Interviewer: The target is an ankyrin repeat domain-containing protein from Actinomycetes: MDDQGLDELRALAASGNRDAIDQLVELAGERGDTAELRRLADAGSRDAVDQLVELAGERGDTAELRRLADAGSRDAAEMLDEQGEAGQL

The starting design is an 87-residue minibinder: SSEAEVRRRYRILKIRYRILRRRKKRYKKEKEDDDDDEEEDLDRIIEIARRAINIYRNNPDPETYIIVKEILRRFLRRARRRRRRRQ

A model of the two together, with the target as the first chain:
């Protein structure tokens, strides 16, 4: 995906095109682009929230998991419990 | 413990599976009469994804996790609706 194609995709997503939003979430998730995923989550993408939880869980990013759990993600809350069980007491 | 790590990895796989199911539900809701083949493709993808997750459940080693996670990632790419835009 070149920069011009990415700009066009973002324009479509800004207009509410669900396929464009899905593509942006996929690209951001592949790249580990947390800033883009947060922007897409703020715009209402549940898939972006789930990708953020996955990345935070893989990274062991406790602060991000707490933020996502406070925002309503049950998966983030469960991962916090699992991290406490797996690791440092 | 390795048990807690297995549970965490399994949860990550289920999160990706949930995204796939949301896309199928959205495509079903937006389906036109001539999209039946795409819905069948999504059904097949969902079933393969479910079987892949069960493979990890039954054999929860780190290499299996990496393979299953990549399979689910590729399905998320393939589960994008074919371009039938009216814009």
């Amino acid at each position: 995906m070149d920069d011009q194609g990415l700009d066009e995709l973002r324009a479509l997503a800004a207009s509410g095109n669900r396929d464009a939003i899905d593509q942006l979430v996929e690209l951001a998730g592949e790249r580990g682009d947390t800033a883009e995923l947060r922007r897409l989550a703020d715009a209402g993408s549940r898939d972006a929230v789930d990708q953020l939880v996955e990345l935070a869980g893989e990274r062991g990013d406790t602060a991000e998991l707490r933020r996502l759990a406070d925002a309503g993600s049950r998966d983030a809350a469960e991962m916090l419990d699992e991290q406490g069980e797996a690791g440092q007491l | 413990s390795s048990e807690a790590e297995v549970r965490r990895r399994y949860r990550i796989l289920k999160i990706r599976y949930r995204i796939l199911r949301r896309r199928k539900k959205r495509y079903k809701k937006e389906k036109e009469d001539d999209d039946d083949d795409e819905e069948e493709d999504l059904d097949r993808i969902i079933e393969i994804a479910r079987r892949a997750i069960n493979i990890y459940r039954n054999n929860p080693d780190p290499e299996t996790y990496i393979i299953v996670k990549e399979i689910l990632r590729r399905f998320l790419r393939r589960a994008r609706r074919r371009r039938r835009r009216r814009q």

How does it sit?

Designer: Binder helices 1 and 3 lie against an acidic, helical face of the target, pairing many arginines with aspartates and glutamates. Every structure and binding outcome here is computed, not measured.

Interviewer: The first variant has R to P at position 11, R to K at 22 and R to K at 77. Binder R11 forms salt bridges with target D75 and E82, R22 with D47 and D50, and R77 with E30. Does recognition improve?

Designer: No, predicted recognition worsens sharply, with no reliable pose. Proline probably disrupts helix 1, though the replacements are not separated.

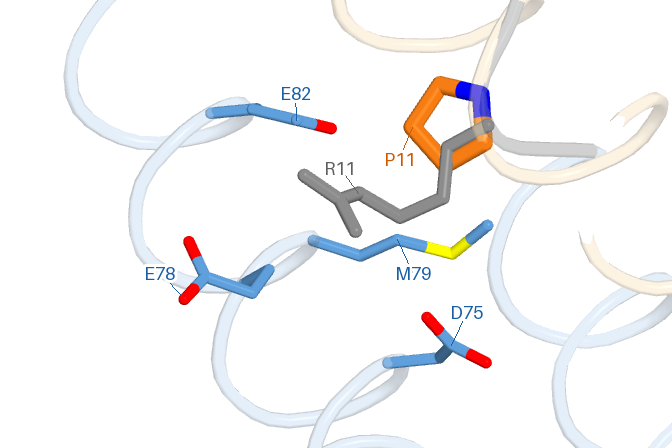
R to P at position 11 on the parent pose, near target D75 and E82, with the old side chain gray, the new orange and target residues blue. Dashes in these pictures mark polar contacts in a single prediction; the text goes by what most predictions agree on, which may be fewer bonds.

Interviewer: Next come A to R at position 4, which rests on target A86, and R to Y at 16, which pairs with target E54. How does this compare with the parent sequence?

Designer: It is predicted to bind far worse, without a dependable placement. Arginine may crowd position 4, and tyrosine cannot supply R16's charge.

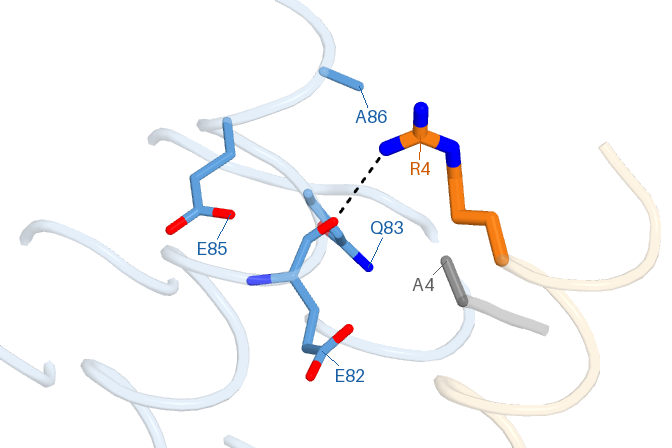
A to R at position 4, near target E85 and A86.

Interviewer: Take R to M at position 11, K to R at 24 and R to G at 73. Besides its bridges, binder R11 lies against target E78 and M79; K24 has no steady partner, and R73 touches target E30. Better or worse?

Designer: Neither; the prediction is about the same, so the parent stays. Methionine lies against target E78, M79 and E82, while G73 loses contact. Binder R7 picks up a bridge to E82, perhaps compensating.

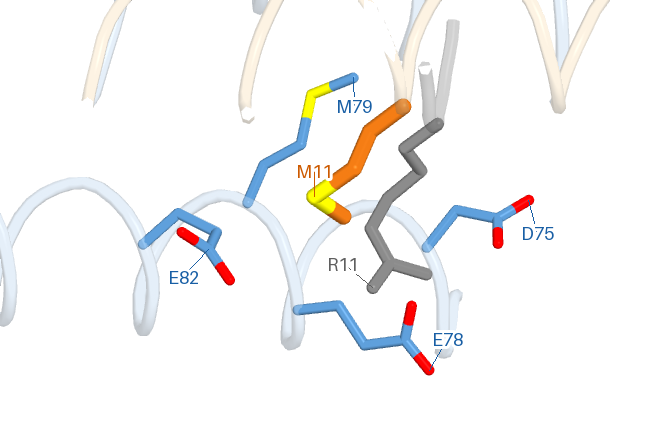
R to M at position 11, near target E78, M79 and E82.

Interviewer: How do R to F at position 7 and R to Y at 77 change binding? Those arginines bridge to target E85 and E30, respectively.

Designer: They erode predicted binding. F7 only grazes target E82, and Y77 leans on target E26. Losing the charge pairs plausibly costs more than the rings recover.

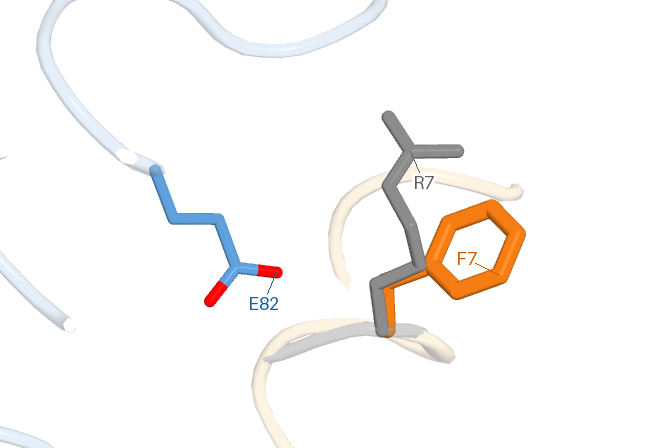
R to F at position 7 on the variant pose, near target E82.

Interviewer: Binder Y65 brushes target E58, and R77 pairs with target E30. Do Y to R at position 65 and R to H at 77 improve recognition?

Designer: No, modelled recognition falls steeply, and no convincing pose emerges. Histidine is shorter and mostly neutral, but the old contacts hardly explain so large a drop.

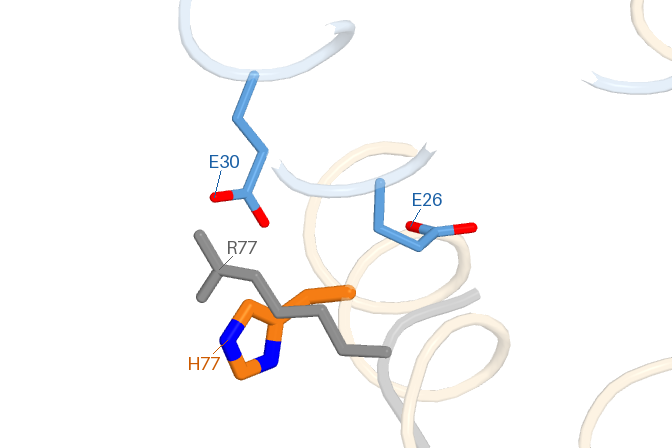
R to H at position 77 on the parent pose, near target E26 and E30.

Interviewer: Consider I to P at position 19, Y to F at 65 and R to N at 83. These sit against target D47 and D50, E58, and D19, respectively. How does the variant compare?

Designer: Expected binding is much weaker, and the pose is uncertain. Proline inside helix 1 is the likeliest cause, although N83 also gives up a charge.

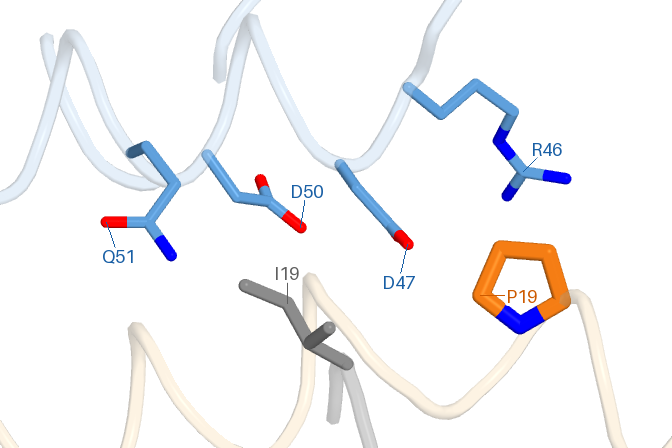
I to P at position 19 on the parent pose, near target D47 and D50.

Interviewer: Would Y to K at position 27, which has no steady contact, and R to K at 77, target E30's partner, bind better or worse?

Designer: About the same, by prediction, and neither is kept. K77 only skims E30, while binder Y65 gains a hydrogen bond to target E58. The bridge from 77 seems dispensable here.

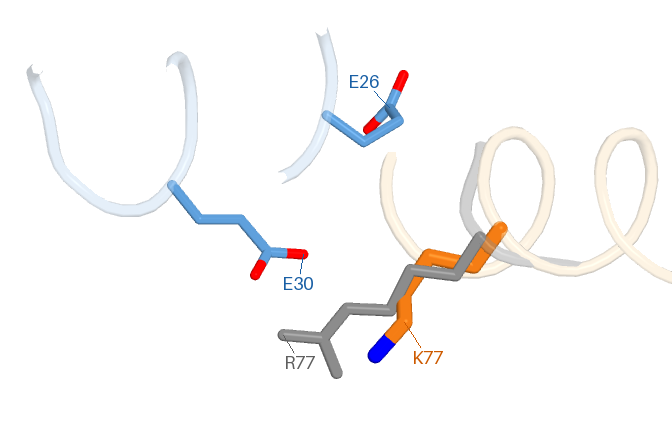
R to K at position 77, near target E26 and E30.

Interviewer: Now R to M at position 16, R to Y at 23 and Y to F at 27. Binder R16 pairs with target E54, R23 with D22, E26 and D47, and Y27 with nothing. What happens?

Designer: Predicted binding erodes badly, and the binder shifts. M16 loses contact, Y23 just brushes target D47, D50 and Q51, and binder R11 leaves target D75. The lost charges probably helped hold helix 1 in register.

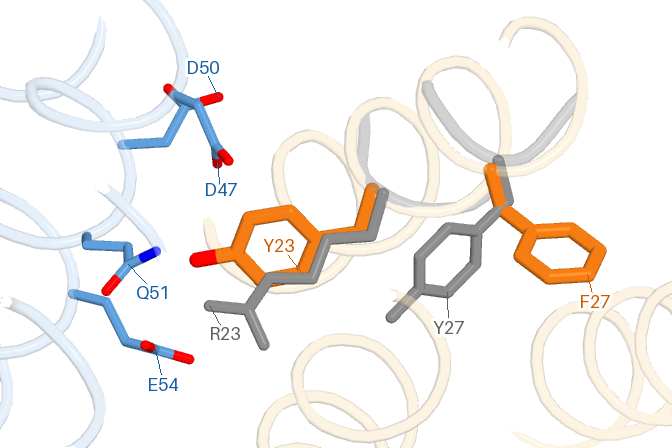
R to Y at position 23 and Y to F at 27 on the variant pose, near target D47, D50 and Q51.

Interviewer: Binder K69 bridges to target E58, and R80 lies along target Q23 and E26. Do K to H at position 69 and R to V at 80 improve recognition?

Designer: No, it is predicted to be far poorer, with no trustworthy pose. Histidine probably forfeits the bridge, and valine is short and suits helices poorly.

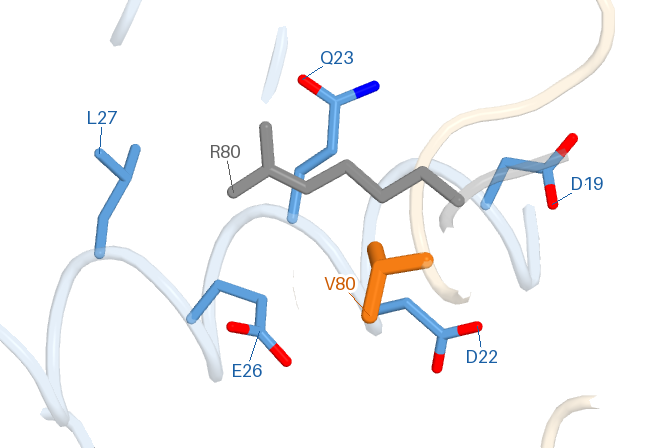
R to V at position 80 on the parent pose, near target Q23 and E26.

Interviewer: Next are R to L at position 16, R to Q at 18 and R to H at 26. They pair with target E54, with D50 and D75, and with D22, respectively. How does binding compare?

Designer: It is computed to be much worse, and the placement is unresolved. Stripping positive charge along this acidic face is the likely reason.

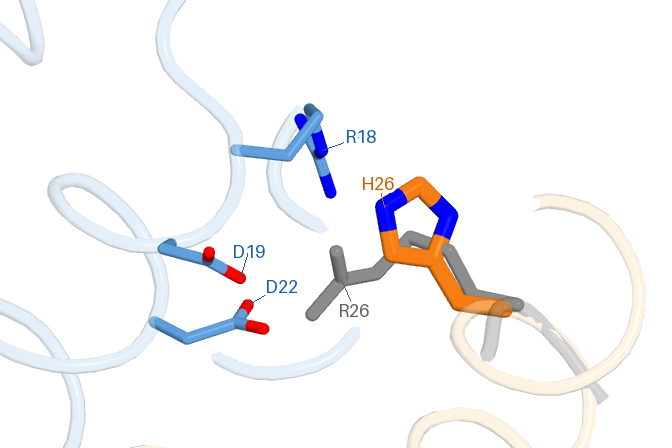
R to H at position 26 on the parent pose, near target R18 and D22.

Interviewer: What about R to Y at position 77, opposite target E30, with R to L at 85, which lacks a steady partner? Better or worse?

Designer: Neither, in the model, so the parent stands. Tyrosine rests on target E26 and hydrogen-bonds to E30. Its being tolerated here points to position 7 for the earlier loss alongside Y77.

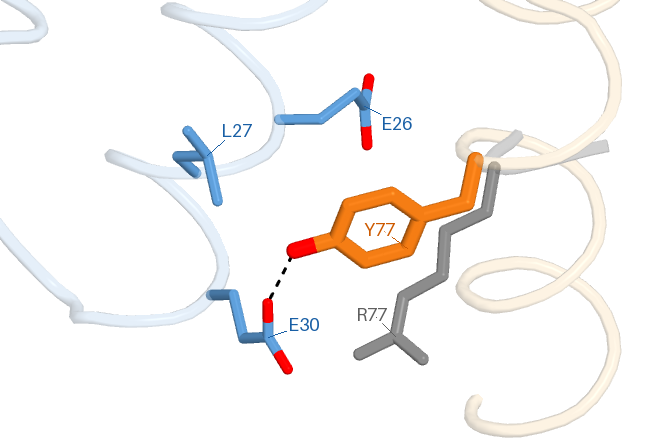
R to Y at position 77, near target E26 and E30.

Interviewer: What do R to A at position 16 and R to L at 18 do? The first bridges to target E54, the second to D50 and D75.

Designer: They greatly erode modelled binding, leaving no credible pose. Neither new side chain can pair with a carboxylate. Every replacement of binder R16 so far accompanies a large loss, though never alone.

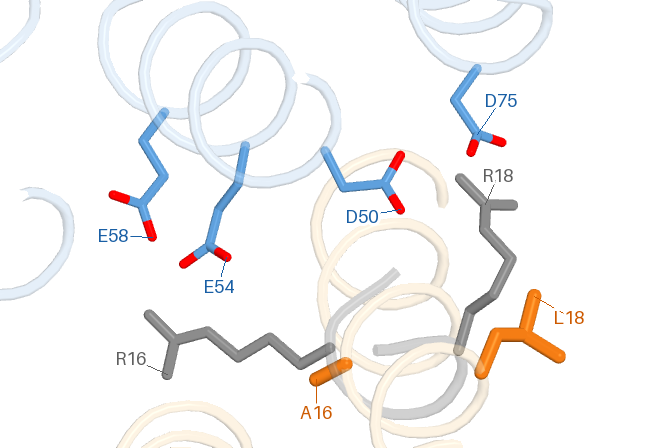
R to A at position 16 and R to L at 18 on the parent pose, near target D50, E54 and D75.

Interviewer: Binder R8 hydrogen-bonds to the backbone of target G57, and L76 rests on target E26. Do R to E at position 8 and L to S at 76 improve recognition?

Designer: No, expected recognition drops heavily, with no settled pose. Glutamate may be repelled by nearby acids, and serine gives up leucine's packing.

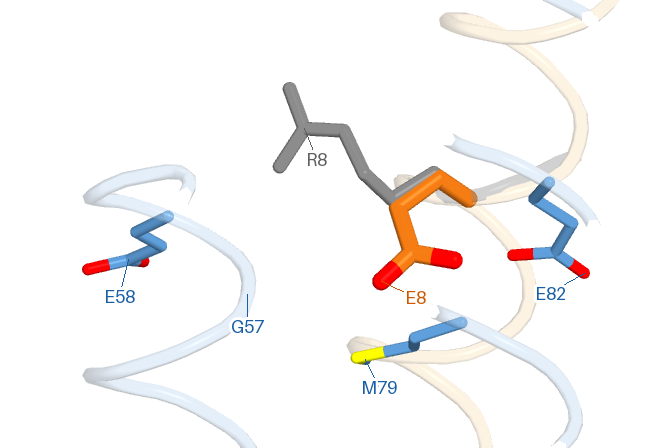
R to E at position 8 on the parent pose, near target G57, E58 and E82.

Interviewer: Then come A to S at position 4, R to I at 8 and I to R at 19. The old residues meet target A86, G57, and D47 and D50, respectively. How does this compare?

Designer: It is predicted to bind far better and becomes the parent sequence. S4 still touches target A86, I8 nestles against G57, M79 and Q83, and R19 bridges to E26 and D47. Nonpolar packing by methionine and positive charge among acids both make sense, but the credit cannot be divided.

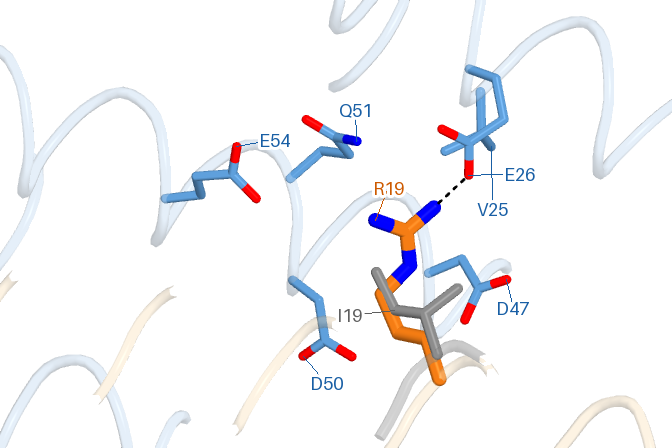
I to R at position 19, near target E26, D47, D50 and Q51.

Interviewer: In this parent, binder R80 only grazes target D19 and Q23, and R82 has no steady contact. Would R to L at position 80 and R to A at 82 bind better or worse?

Designer: Better, by prediction, and both carry forward. L80 settles against target D22 and Q23, while A82 stays out of contact. Leucine may fit more snugly, even though binder R23 loses its bridge to D22.

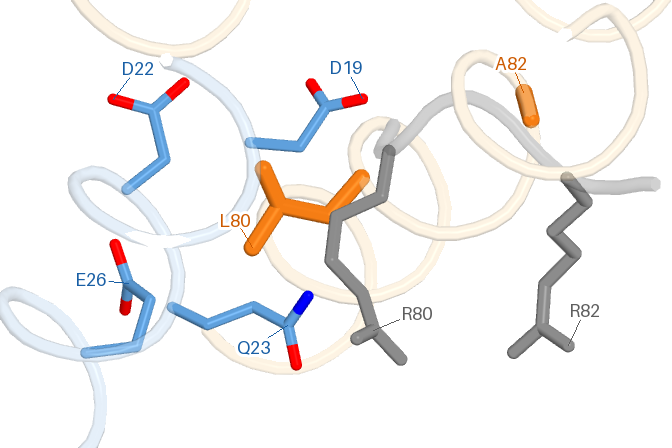
R to L at position 80 and R to A at 82, near target D22 and Q23.

Interviewer: Take R to M at position 11, D to L at 41 and A to V at 79. Only R11 steadily touches the target, bridging to D75 and E82. What is the effect?

Designer: Predicted binding erodes severely, without a reliable pose. M11 is tolerated in the earlier variant, so either this parent depends more on arginine or the other replacements disturb the fold.

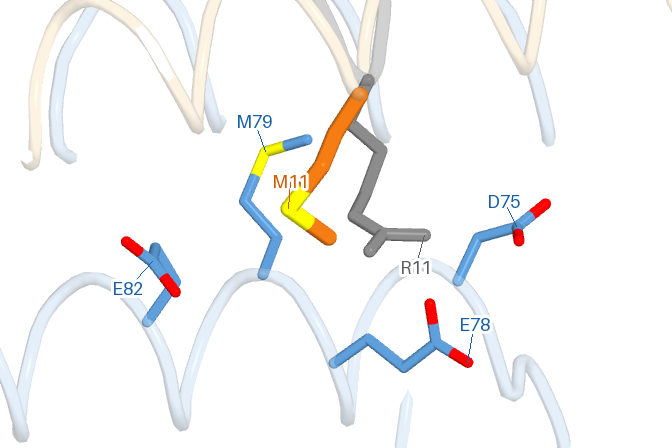
R to M at position 11, near target D75, M79 and E82.

Interviewer: Binder I8 sits against target G57, M79 and Q83, and R23 pairs with target E26 and D47. Do I to E at position 8 and R to K at 23 improve recognition?

Designer: No, computed recognition is far worse, and the pose is undetermined. Lysine keeps its charge, so suspicion falls on glutamate, which again accompanies a large loss at position 8.

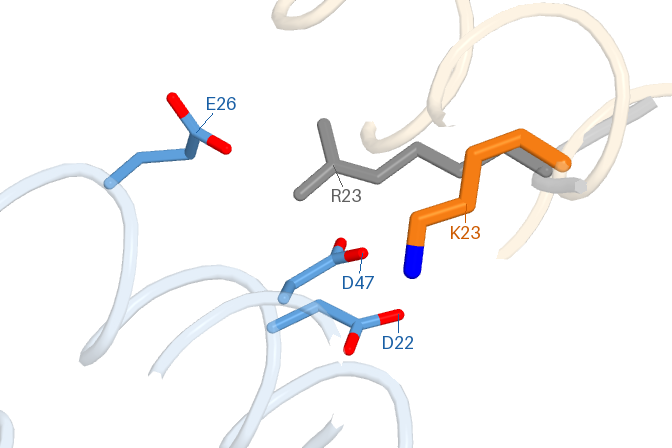
R to K at position 23 on the parent pose, near target E26 and D47.

Interviewer: How do I to V at position 12 and R to Q at 22 compare? Binder I12 contacts target E54, E58 and M79, while R22 bridges to target D47 and D50.

Designer: The variant is expected to bind worse. Valine reaches only E54, and glutamine holds no steady contact. Reduced packing and lost charge may both contribute.

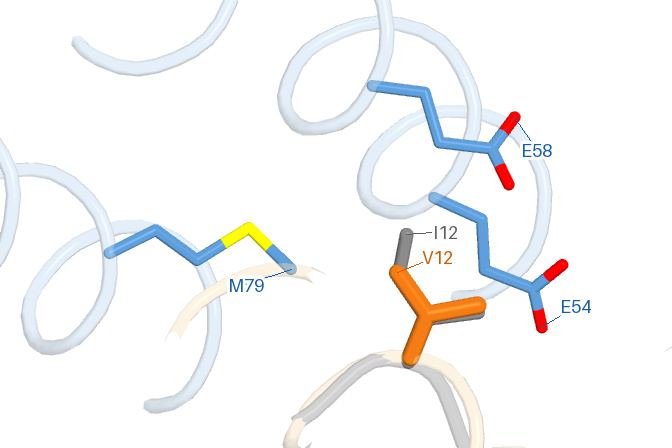
I to V at position 12, near target E54, E58 and M79.

Interviewer: Consider R to K at position 23, L to F at 80 and R to L at 83. They meet target E26 and D47, D22 and Q23, and D19 and D22, respectively. Better or worse?

Designer: Neither; predicted binding is similar, and the parent stays. K23 keeps its bridges, and F80 extends to target E26. L83 loses contact, but binder R26 and R86 pair with target D19, perhaps compensating.

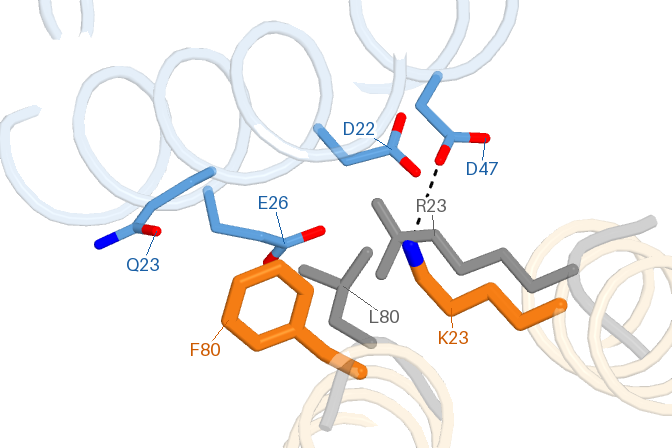
L to F at position 80 and R to K at 23, near target D22, Q23, E26 and D47.

Interviewer: Which design comes out best overall?

Designer: The one carrying S4, I8, R19, L80 and A82, predicted to bind far better than the start: SSESEVRIRYRILKIRYRRLRRRKKRYKKEKEDDDDDEEEDLDRIIEIARRAINIYRNNPDPETYIIVKEILRRFLRRALRARRRRQ

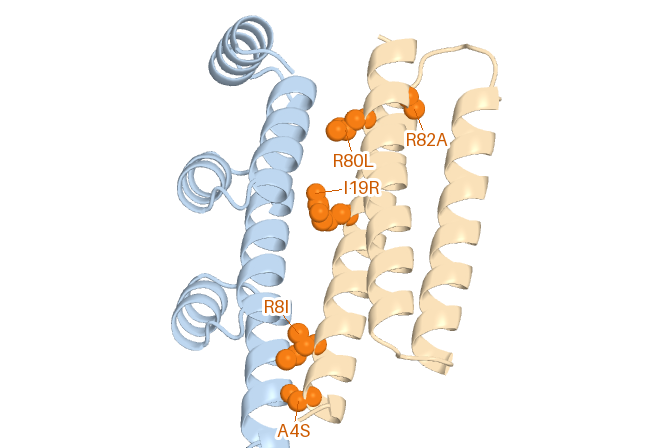
The final complex, with the target pale blue, the binder pale orange and side chains that differ from the start as orange spheres.

Interviewer: What does this target want from a binder?

Designer: The predictions favor an intact helix 1 with long, positive side chains facing the target's acids: R11 toward D75 and E82, R16 toward E54, R18 toward D75, R22 toward D47 and D50, and R19 and R23 toward E26 and D47. They favor isoleucines at binder positions 8 and 12 beside target M79. On helix 3, they favor K69 opposite target E58 and leucine or phenylalanine at 80 against target D22 and Q23, while 77 accepts lysine or tyrosine.

They disfavor proline in helix 1, glutamate at 8 and neutralizing arginines such as 16, 18 and 22. Because the replacements always come in groups, each single-position preference remains an inference.